# Side-chain swaps in a minibinder against a Pseudanabaena tetratricopeptide repeat protein

The target is a tetratricopeptide repeat protein from Pseudanabaena, or possibly one domain of it.

Target sequence: MKCPVCRAIYRPSRINEDSRSIASTSCHRCGVDLAPLICLHDLALCHHREAIQSYISGDLMEAISQNQRAIALYSSNADFYVLAGQVFALLGELEEAIAAWHKAIEINPKHPKAGELLRILGIVPLV

Starting binder: QASKKSRLKRLKRILKAAIRLYEAIVEFIEEMVEEYPDLNYEEKKASKKLKRFIRRLMRILRRLLRIVRRLLRRQ

A model of the two together, with the target as the first chain:
Amino acid sequence: MKCPVCRAIYRPSRINEDSRSIASTSCHRCGVDLAPLICLHDLALCHHREAIQSYISGDLMEAISQNQRAIALYSSNADFYVLAGQVFALLGELEEAIAAWHKAIEINPKHPKAGELLRILGIVPLV
Amino acid sequence: QASKKSRLKRLKRILKAAIRLYEAIVEFIEEMVEEYPDLNYEEKKASKKLKRFIRRLMRILRRLLRIVRRLLRRQ
Repeated sequence: MKCPVCRAIYRPSRINEDSRSIASTSCHRCGVDLAPLICLHDLALCHHREAIQSYISGDLMEAISQNQRAIALYSSNADFYVLAGQVFALLGELEEAIAAWHKAIEINPKHPKAGELLRILGIVPLV
Repeated sequence: QASKKSRLKRLKRILKAAIRLYEAIVEFIEEMVEEYPDLNYEEKKASKKLKRFIRRLMRILRRLLRIVRRLLRRQ
């Protein structure tokens, strides 16, 4: 997760500390409270999990619905766009799939799955 | 004649790319099933049906690819 103020990478490394220590939810660089953003991302991950379950089951319309809810809550997780592209590809919506995988690469330029999928289609990643 | 050979080469590339894409989709489904081991029986059954359907499509595409390759050898 990247801090929305200073773009420092936040990692909740304090989970394994003393039980009396509450894990810090503040950005280590600028001190901004990240708890609201962490909460939104956790909710988004629940919807993304439901989207994956729907996708695995072949219920592609429900997968779109749940995954769009995940994106609406937290638009900066590349895995949400990888899944969107997978769903669009099965629907035969190749332009939408390509756009989704490009978005995944924009968020995470080293995303292995999104890069592989675009390369298979003969599309050169921007990076 | 040359135009038909060029169109056949284009079709060959498209078929190869489509087969590779479906292979990657099946692999993604398998990775997700592994990542989510608490899937219930019906979800696992549906995932097997989905993979079977995709593999059937790939068999059709591979058959078409063999035909295109045969036609290109005749040229």

None of these binders was made or tested, and all structures and binding effects are predictions.

## R20V/E43Q

R20V/E43Q left predicted affinity about the same. In the binder's first helix, R20 had rested on target I120, whereas valine met I123. On the second helix, position 43 only grazed target Q53, I56 and S57 with either side chain. Neither charge appeared essential, and the starting design remained the running best.

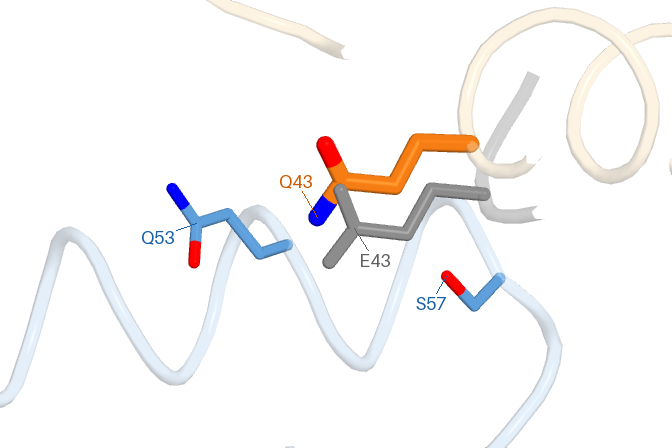
E43Q beside target Q53 and S57, with the old side chain gray, the new one orange and target residues blue. The close-ups each come from a single predicted structure, whose polar contacts are dashed; a bond that most other predictions lack is treated as absent in the text.

## I25P/F28T/S47R

Predicted affinity was far lower with I25P/F28T/S47R, and no reliable binding mode emerged. The original binder residues had all touched the target: I25 at L90, F28 at Y55, V82, L83, Q86 and K113, and S47 at I56. Proline disrupts helices, making I25P a plausible culprit, but the swaps were not tested separately.

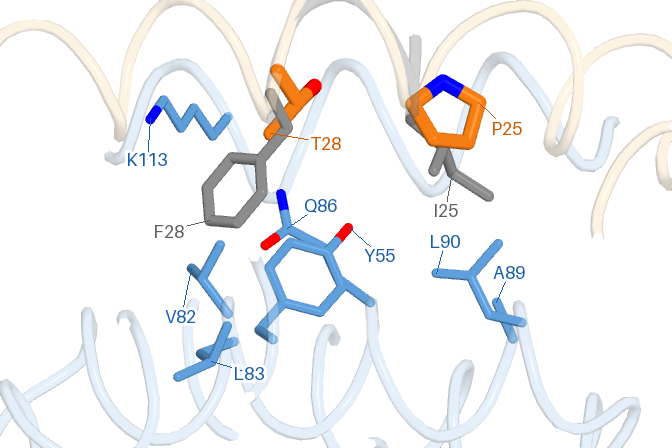
F28T and I25P with target Y55, V82, L83, Q86, L90 and K113.

## R20W/Y36Q/S47K

R20W/Y36Q/S47K was predicted to weaken binding greatly. The complex could not be modelled with confidence. Binder Y36, in the loop between the helices, had lain against target R49 and I52. Losing that ring may have hurt, as may adding bulk near target I120 or a long, charged side chain beside I56.

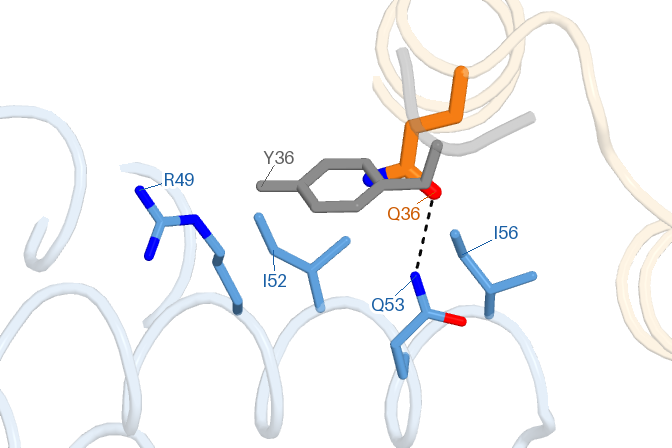
Y36Q with target R49, I52, Q53 and I56.

## F28E

F28E made little difference to the score. The binder's phenylalanine had contacted both hydrophobic and polar target residues. Glutamate gave up Y55, V82 and L83, but hydrogen-bonded to Q86 and formed a salt bridge with K113, which lost its bridge to binder E31. The new polar contacts may have offset the lost packing. The swap was not kept.

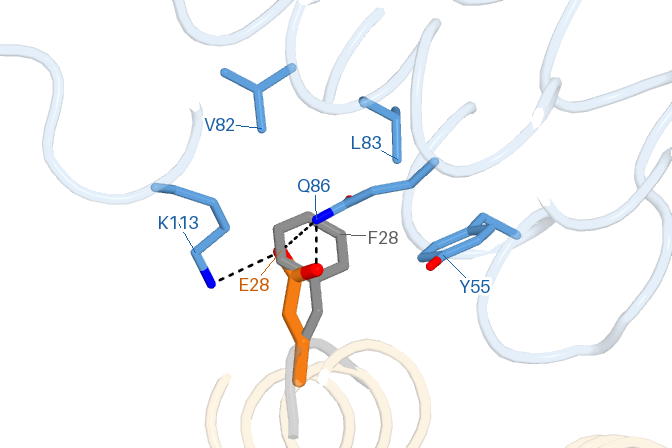
F28E with target Y55, V82, L83, Q86 and K113.

## M32Y

Predicted affinity was higher with M32Y, which became the running best. The methionine in the binder's first helix had touched target I52 and I56. Tyrosine kept both, reached Y55 and L83, and hydrogen-bonded to Q86. Its ring probably covered the hydrophobic patch more fully while its hydroxyl found a polar partner. Nearby, binder F28 left target Y55 and L83 and picked up L117.

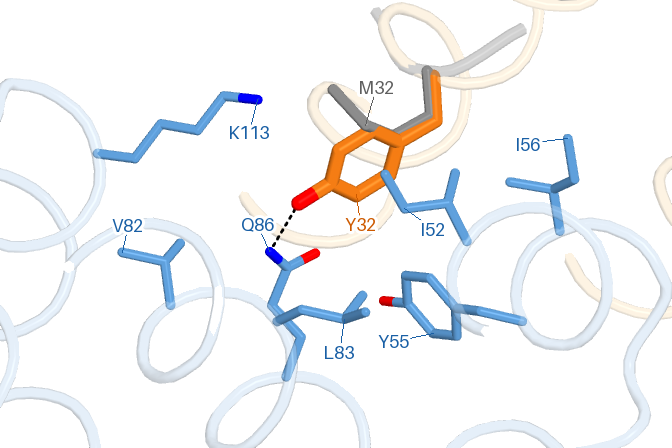
M32Y with target I52, Y55, I56, L83 and Q86.

## L21A/A24Y

By the score, L21A/A24Y was far inferior to the running best. Alanine at binder position 21 still touched target W101 and also met I120. Binder A24 had only skimmed target E116, L117 and I120, but tyrosine pressed against them and hydrogen-bonded to Q86. Meanwhile, binder F28 lost target K113 and L117. The new ring may have crowded its neighbor, although shortening L21 could also explain the drop.

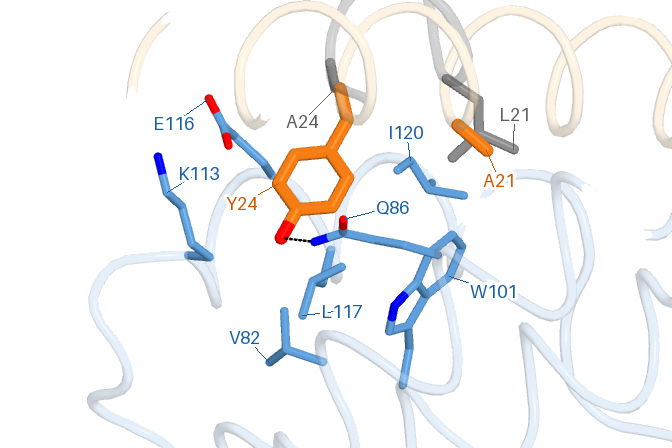
A24Y and L21A with target Q86, W101, K113, E116, L117 and I120.

## L21V

On its own, L21V was predicted to weaken binding. Valine still met target W101, but binder R20 moved from target I120 to I123, and binder S47 lost a hydrogen bond to the backbone of target I56. Valine is shorter than leucine and less suited to helices, so it may have seated the first helix less well.

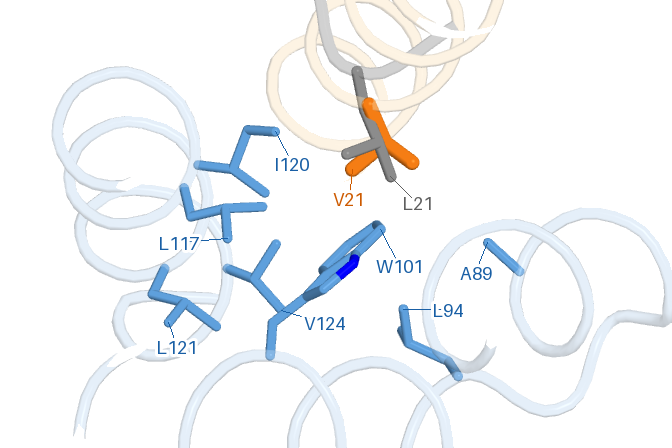
L21V with target A89, W101, L117, I120 and L121.

## L21V/F28M/Y36F

L21V/F28M/Y36F scored about level with the running best and was not adopted. Binder V21 stayed on target W101, while M28 retained only Q86. Binder F36 lost the tyrosine's hydrogen bond to the backbone of target R49, but kept R49, I52 and I56 and added Q53. Since L21V alone had been inferior, the other swaps apparently compensated in some way.

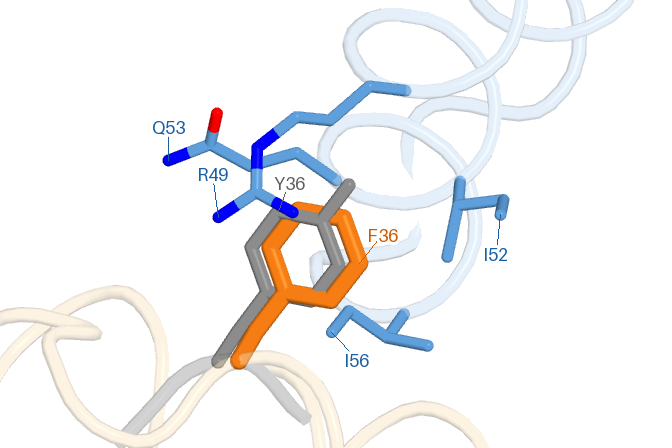
Y36F with target R49, I52, Q53 and I56.

## Y36L

Y36L had no clear effect on predicted affinity. Leucine in the binder's loop held on to target R49 and I52, while losing I56 and the backbone hydrogen bond. A sizeable hydrophobic side chain seemed sufficient here, even without a ring or hydroxyl. The running best kept its tyrosine.

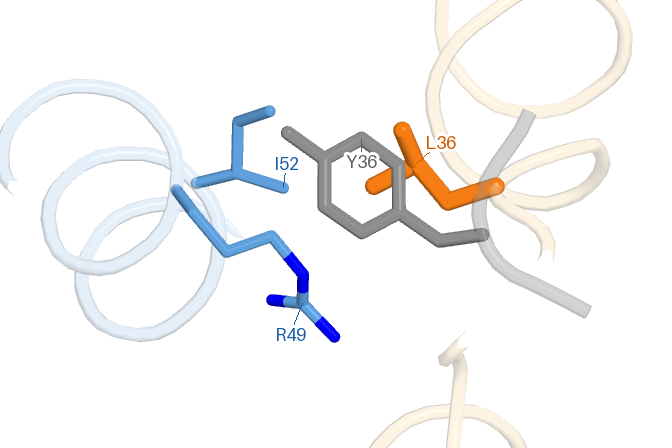
Y36L with target R49 and I52, the old binder overlaid on the new pose.

## R13Q/E31D

With R13Q/E31D, predicted binding was essentially unchanged. Binder position 13 remained at the fringe, near target I123 and V124. The shorter aspartate at 31 lost the salt bridge to target K113, suggesting that this bridge contributed little. Neither swap was carried forward.

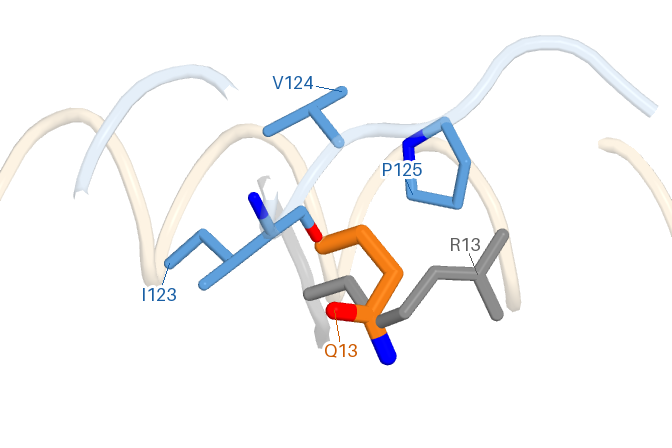
R13Q with target I123, V124 and P125.

## A24G/Y36V

A24G/Y36V was far inferior by the score and gave no dependable model of the complex. Glycine may have loosened the binder's first helix opposite target E116, L117 and I120. Valine may also have been too short to reach target R49 and I52, as leucine had. Either explanation, or both, could hold.

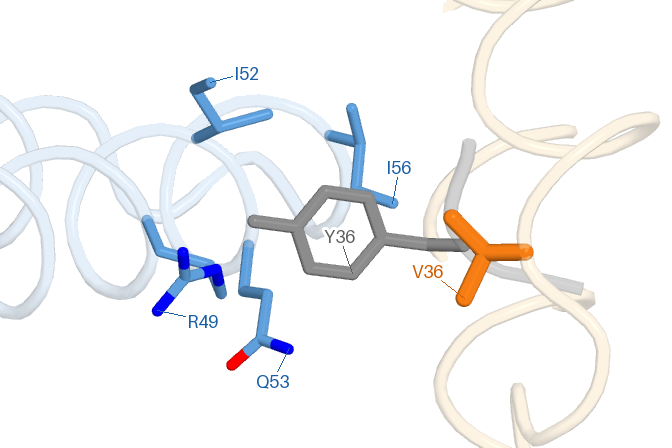
Y36V with target R49, I52, Q53 and I56.

## L21Q/Y36R/E43P

Much weaker binding was predicted for L21Q/Y36R/E43P, whose placement on the target was uncertain. The swaps put a polar group where binder L21 had met target W101, and a positive charge where Y36 had met target R49. Proline also replaced a helical glutamate that had hydrogen-bonded to target Q53. Each was a plausible liability.

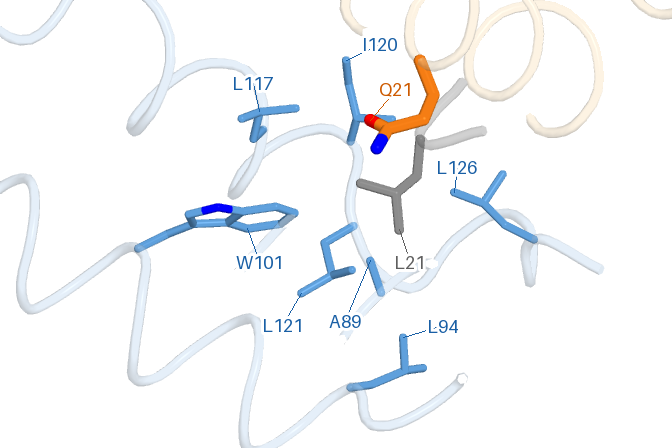
L21Q with target A89, W101, L117, I120 and L121.

## R13W/F28Y/I54Q

Predicted affinity was much lower for R13W/F28Y/I54Q. Binder W13 reached target L121, and Y28 kept the phenylalanine's contacts while adding a hydrogen bond to target E116. On the second helix, however, Q54 scarcely reached target L90, which isoleucine had packed against. That hydrophobic loss may have outweighed the gains, though its share was not isolated.

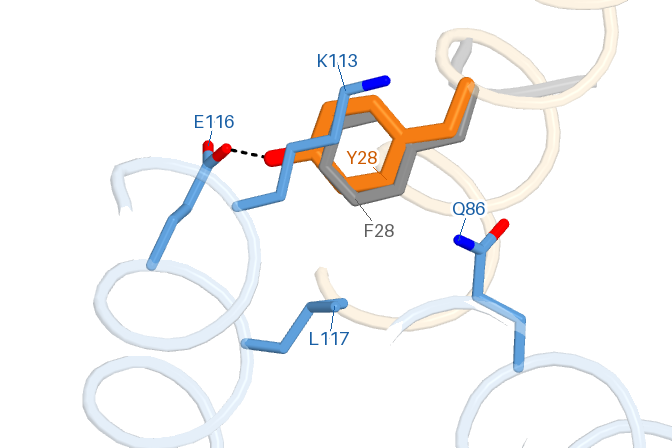
F28Y with target Q86, K113, E116 and L117.

## R13E/L21V/Y32Q

The R13E/L21V/Y32Q variant was predicted to bind far more weakly. Binder E13 stayed peripheral and V21 still touched target W101. Glutamine at 32 kept target I52 and I56, but lost Y55, L83 and the hydrogen bond to Q86. This undid the contacts gained with M32Y and probably added to the cost of L21V.

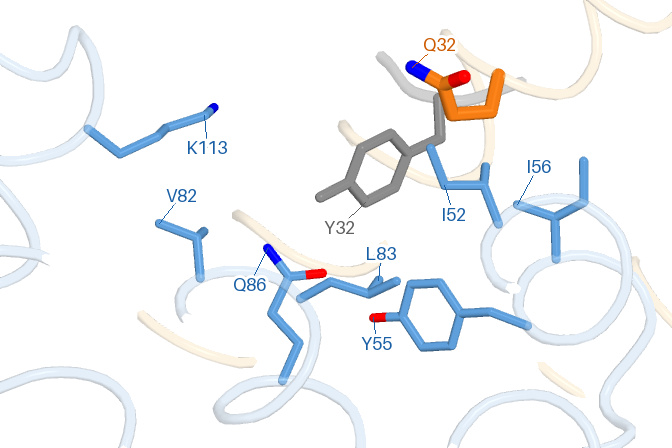
Y32Q with target I52, Y55, I56, L83 and Q86.

## A46S

The score hardly moved with A46S, and the swap was dropped. Like alanine, serine on the binder's second helix sat against target S57. Its hydroxyl found no hydrogen-bond partner on the target, so the added polarity seemed to offer little.

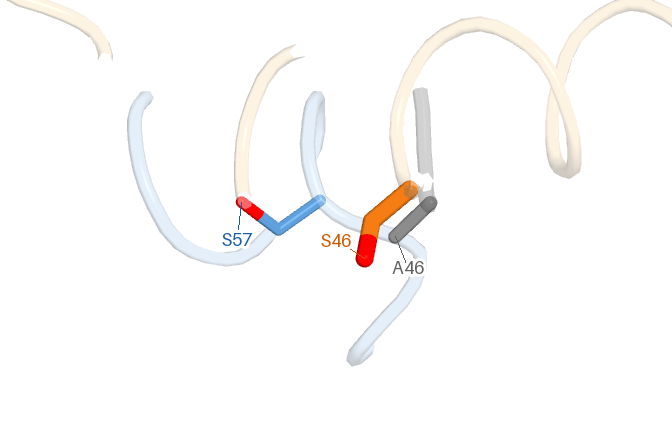
A46S beside target S57.

## Y22F/F28M/Y36F

Y22F/F28M/Y36F was predicted to strengthen binding and became the running best. Binder F22 stayed on target L90, and M28 preserved the contacts with Q86, K113 and L117. Binder F36 again lost the backbone hydrogen bond and gained packing on target Q53. Removing hydroxyls may have made these side chains easier to bury, but such similar contacts do not clearly explain the gain. F28M/Y36F had been neutral alongside L21V, so retaining L21 may have mattered as well as adding Y22F.

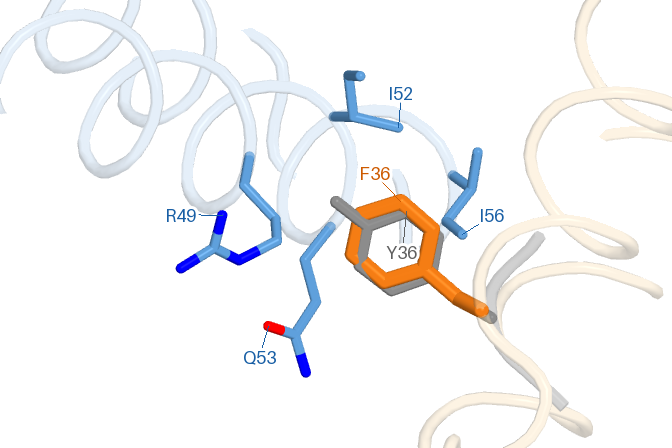
Y36F with target R49, I52, Q53 and I56.

## A46G/S47T

A46G/S47T was superior by the score and took over as the running best. Glycine at binder position 46 only brushed target I56, S57 and G58, while T47 kept the serine's hydrogen bond to the I56 backbone. Binder E43 gained packing on target Q53, and binder L50 on target Y55. The second helix may have settled more snugly, though neither swap can be credited alone.

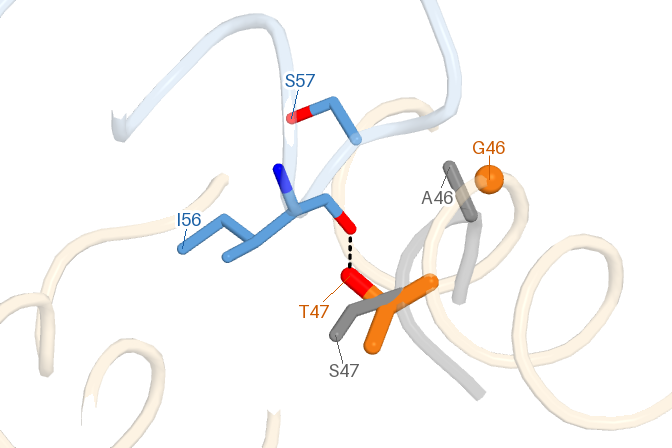
S47T and A46G with target I56 and S57.

## The final design

The best design overall carried Y22F/F28M/M32Y/Y36F/A46G/S47T. Its predicted affinity was far higher than that of the starting binder, and its interface was modelled with confidence.

Final binder: QASKKSRLKRLKRILKAAIRLFEAIVEMIEEYVEEFPDLNYEEKKGTKKLKRFIRRLMRILRRLLRIVRRLLRRQ

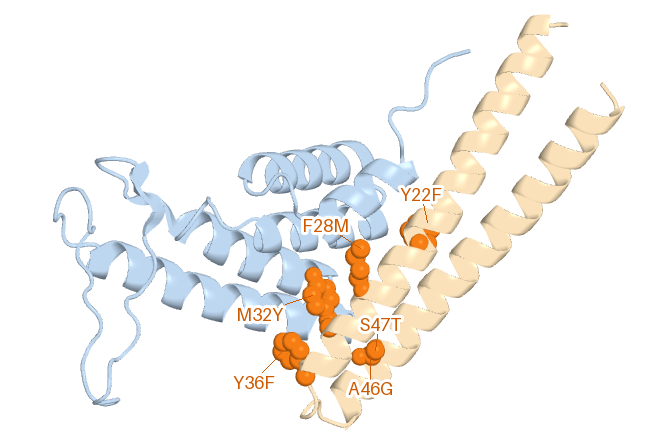
The whole final complex, with the target pale blue, the binder pale orange and side chains that differ from the start as orange spheres.

## What the predictions favor

The predictions favor hydrophobic coverage of the target's helices, with a few well-placed hydrogen bonds. The clearest case is tyrosine at binder position 32, spanning target I52, Y55, I56 and L83 and bonding to Q86. Leucine is preferred over valine at 21, against target W101. Position 36 suits a substantial nonpolar side chain, such as phenylalanine or leucine, against target R49 and I52. Binder F22, I25 and I54 cover target L90, although their individual contributions were not established.

Binder position 28 is more tolerant, accepting phenylalanine, methionine or glutamate near target Q86 and K113. Glycine at 46 with threonine at 47 is favored beside target I56 and S57. The charges at binder positions 13, 20, 31 and 43 appear dispensable.

Likely things to avoid are proline in the helices, replacing alanine at 24 with glycine or a large ring, glutamine at 21, 32 or 54, short or strongly polar side chains at 36, and long basic ones at 47. These warnings come from combined swaps, so each is tentative. Extra contacts alone did not ensure higher predicted affinity.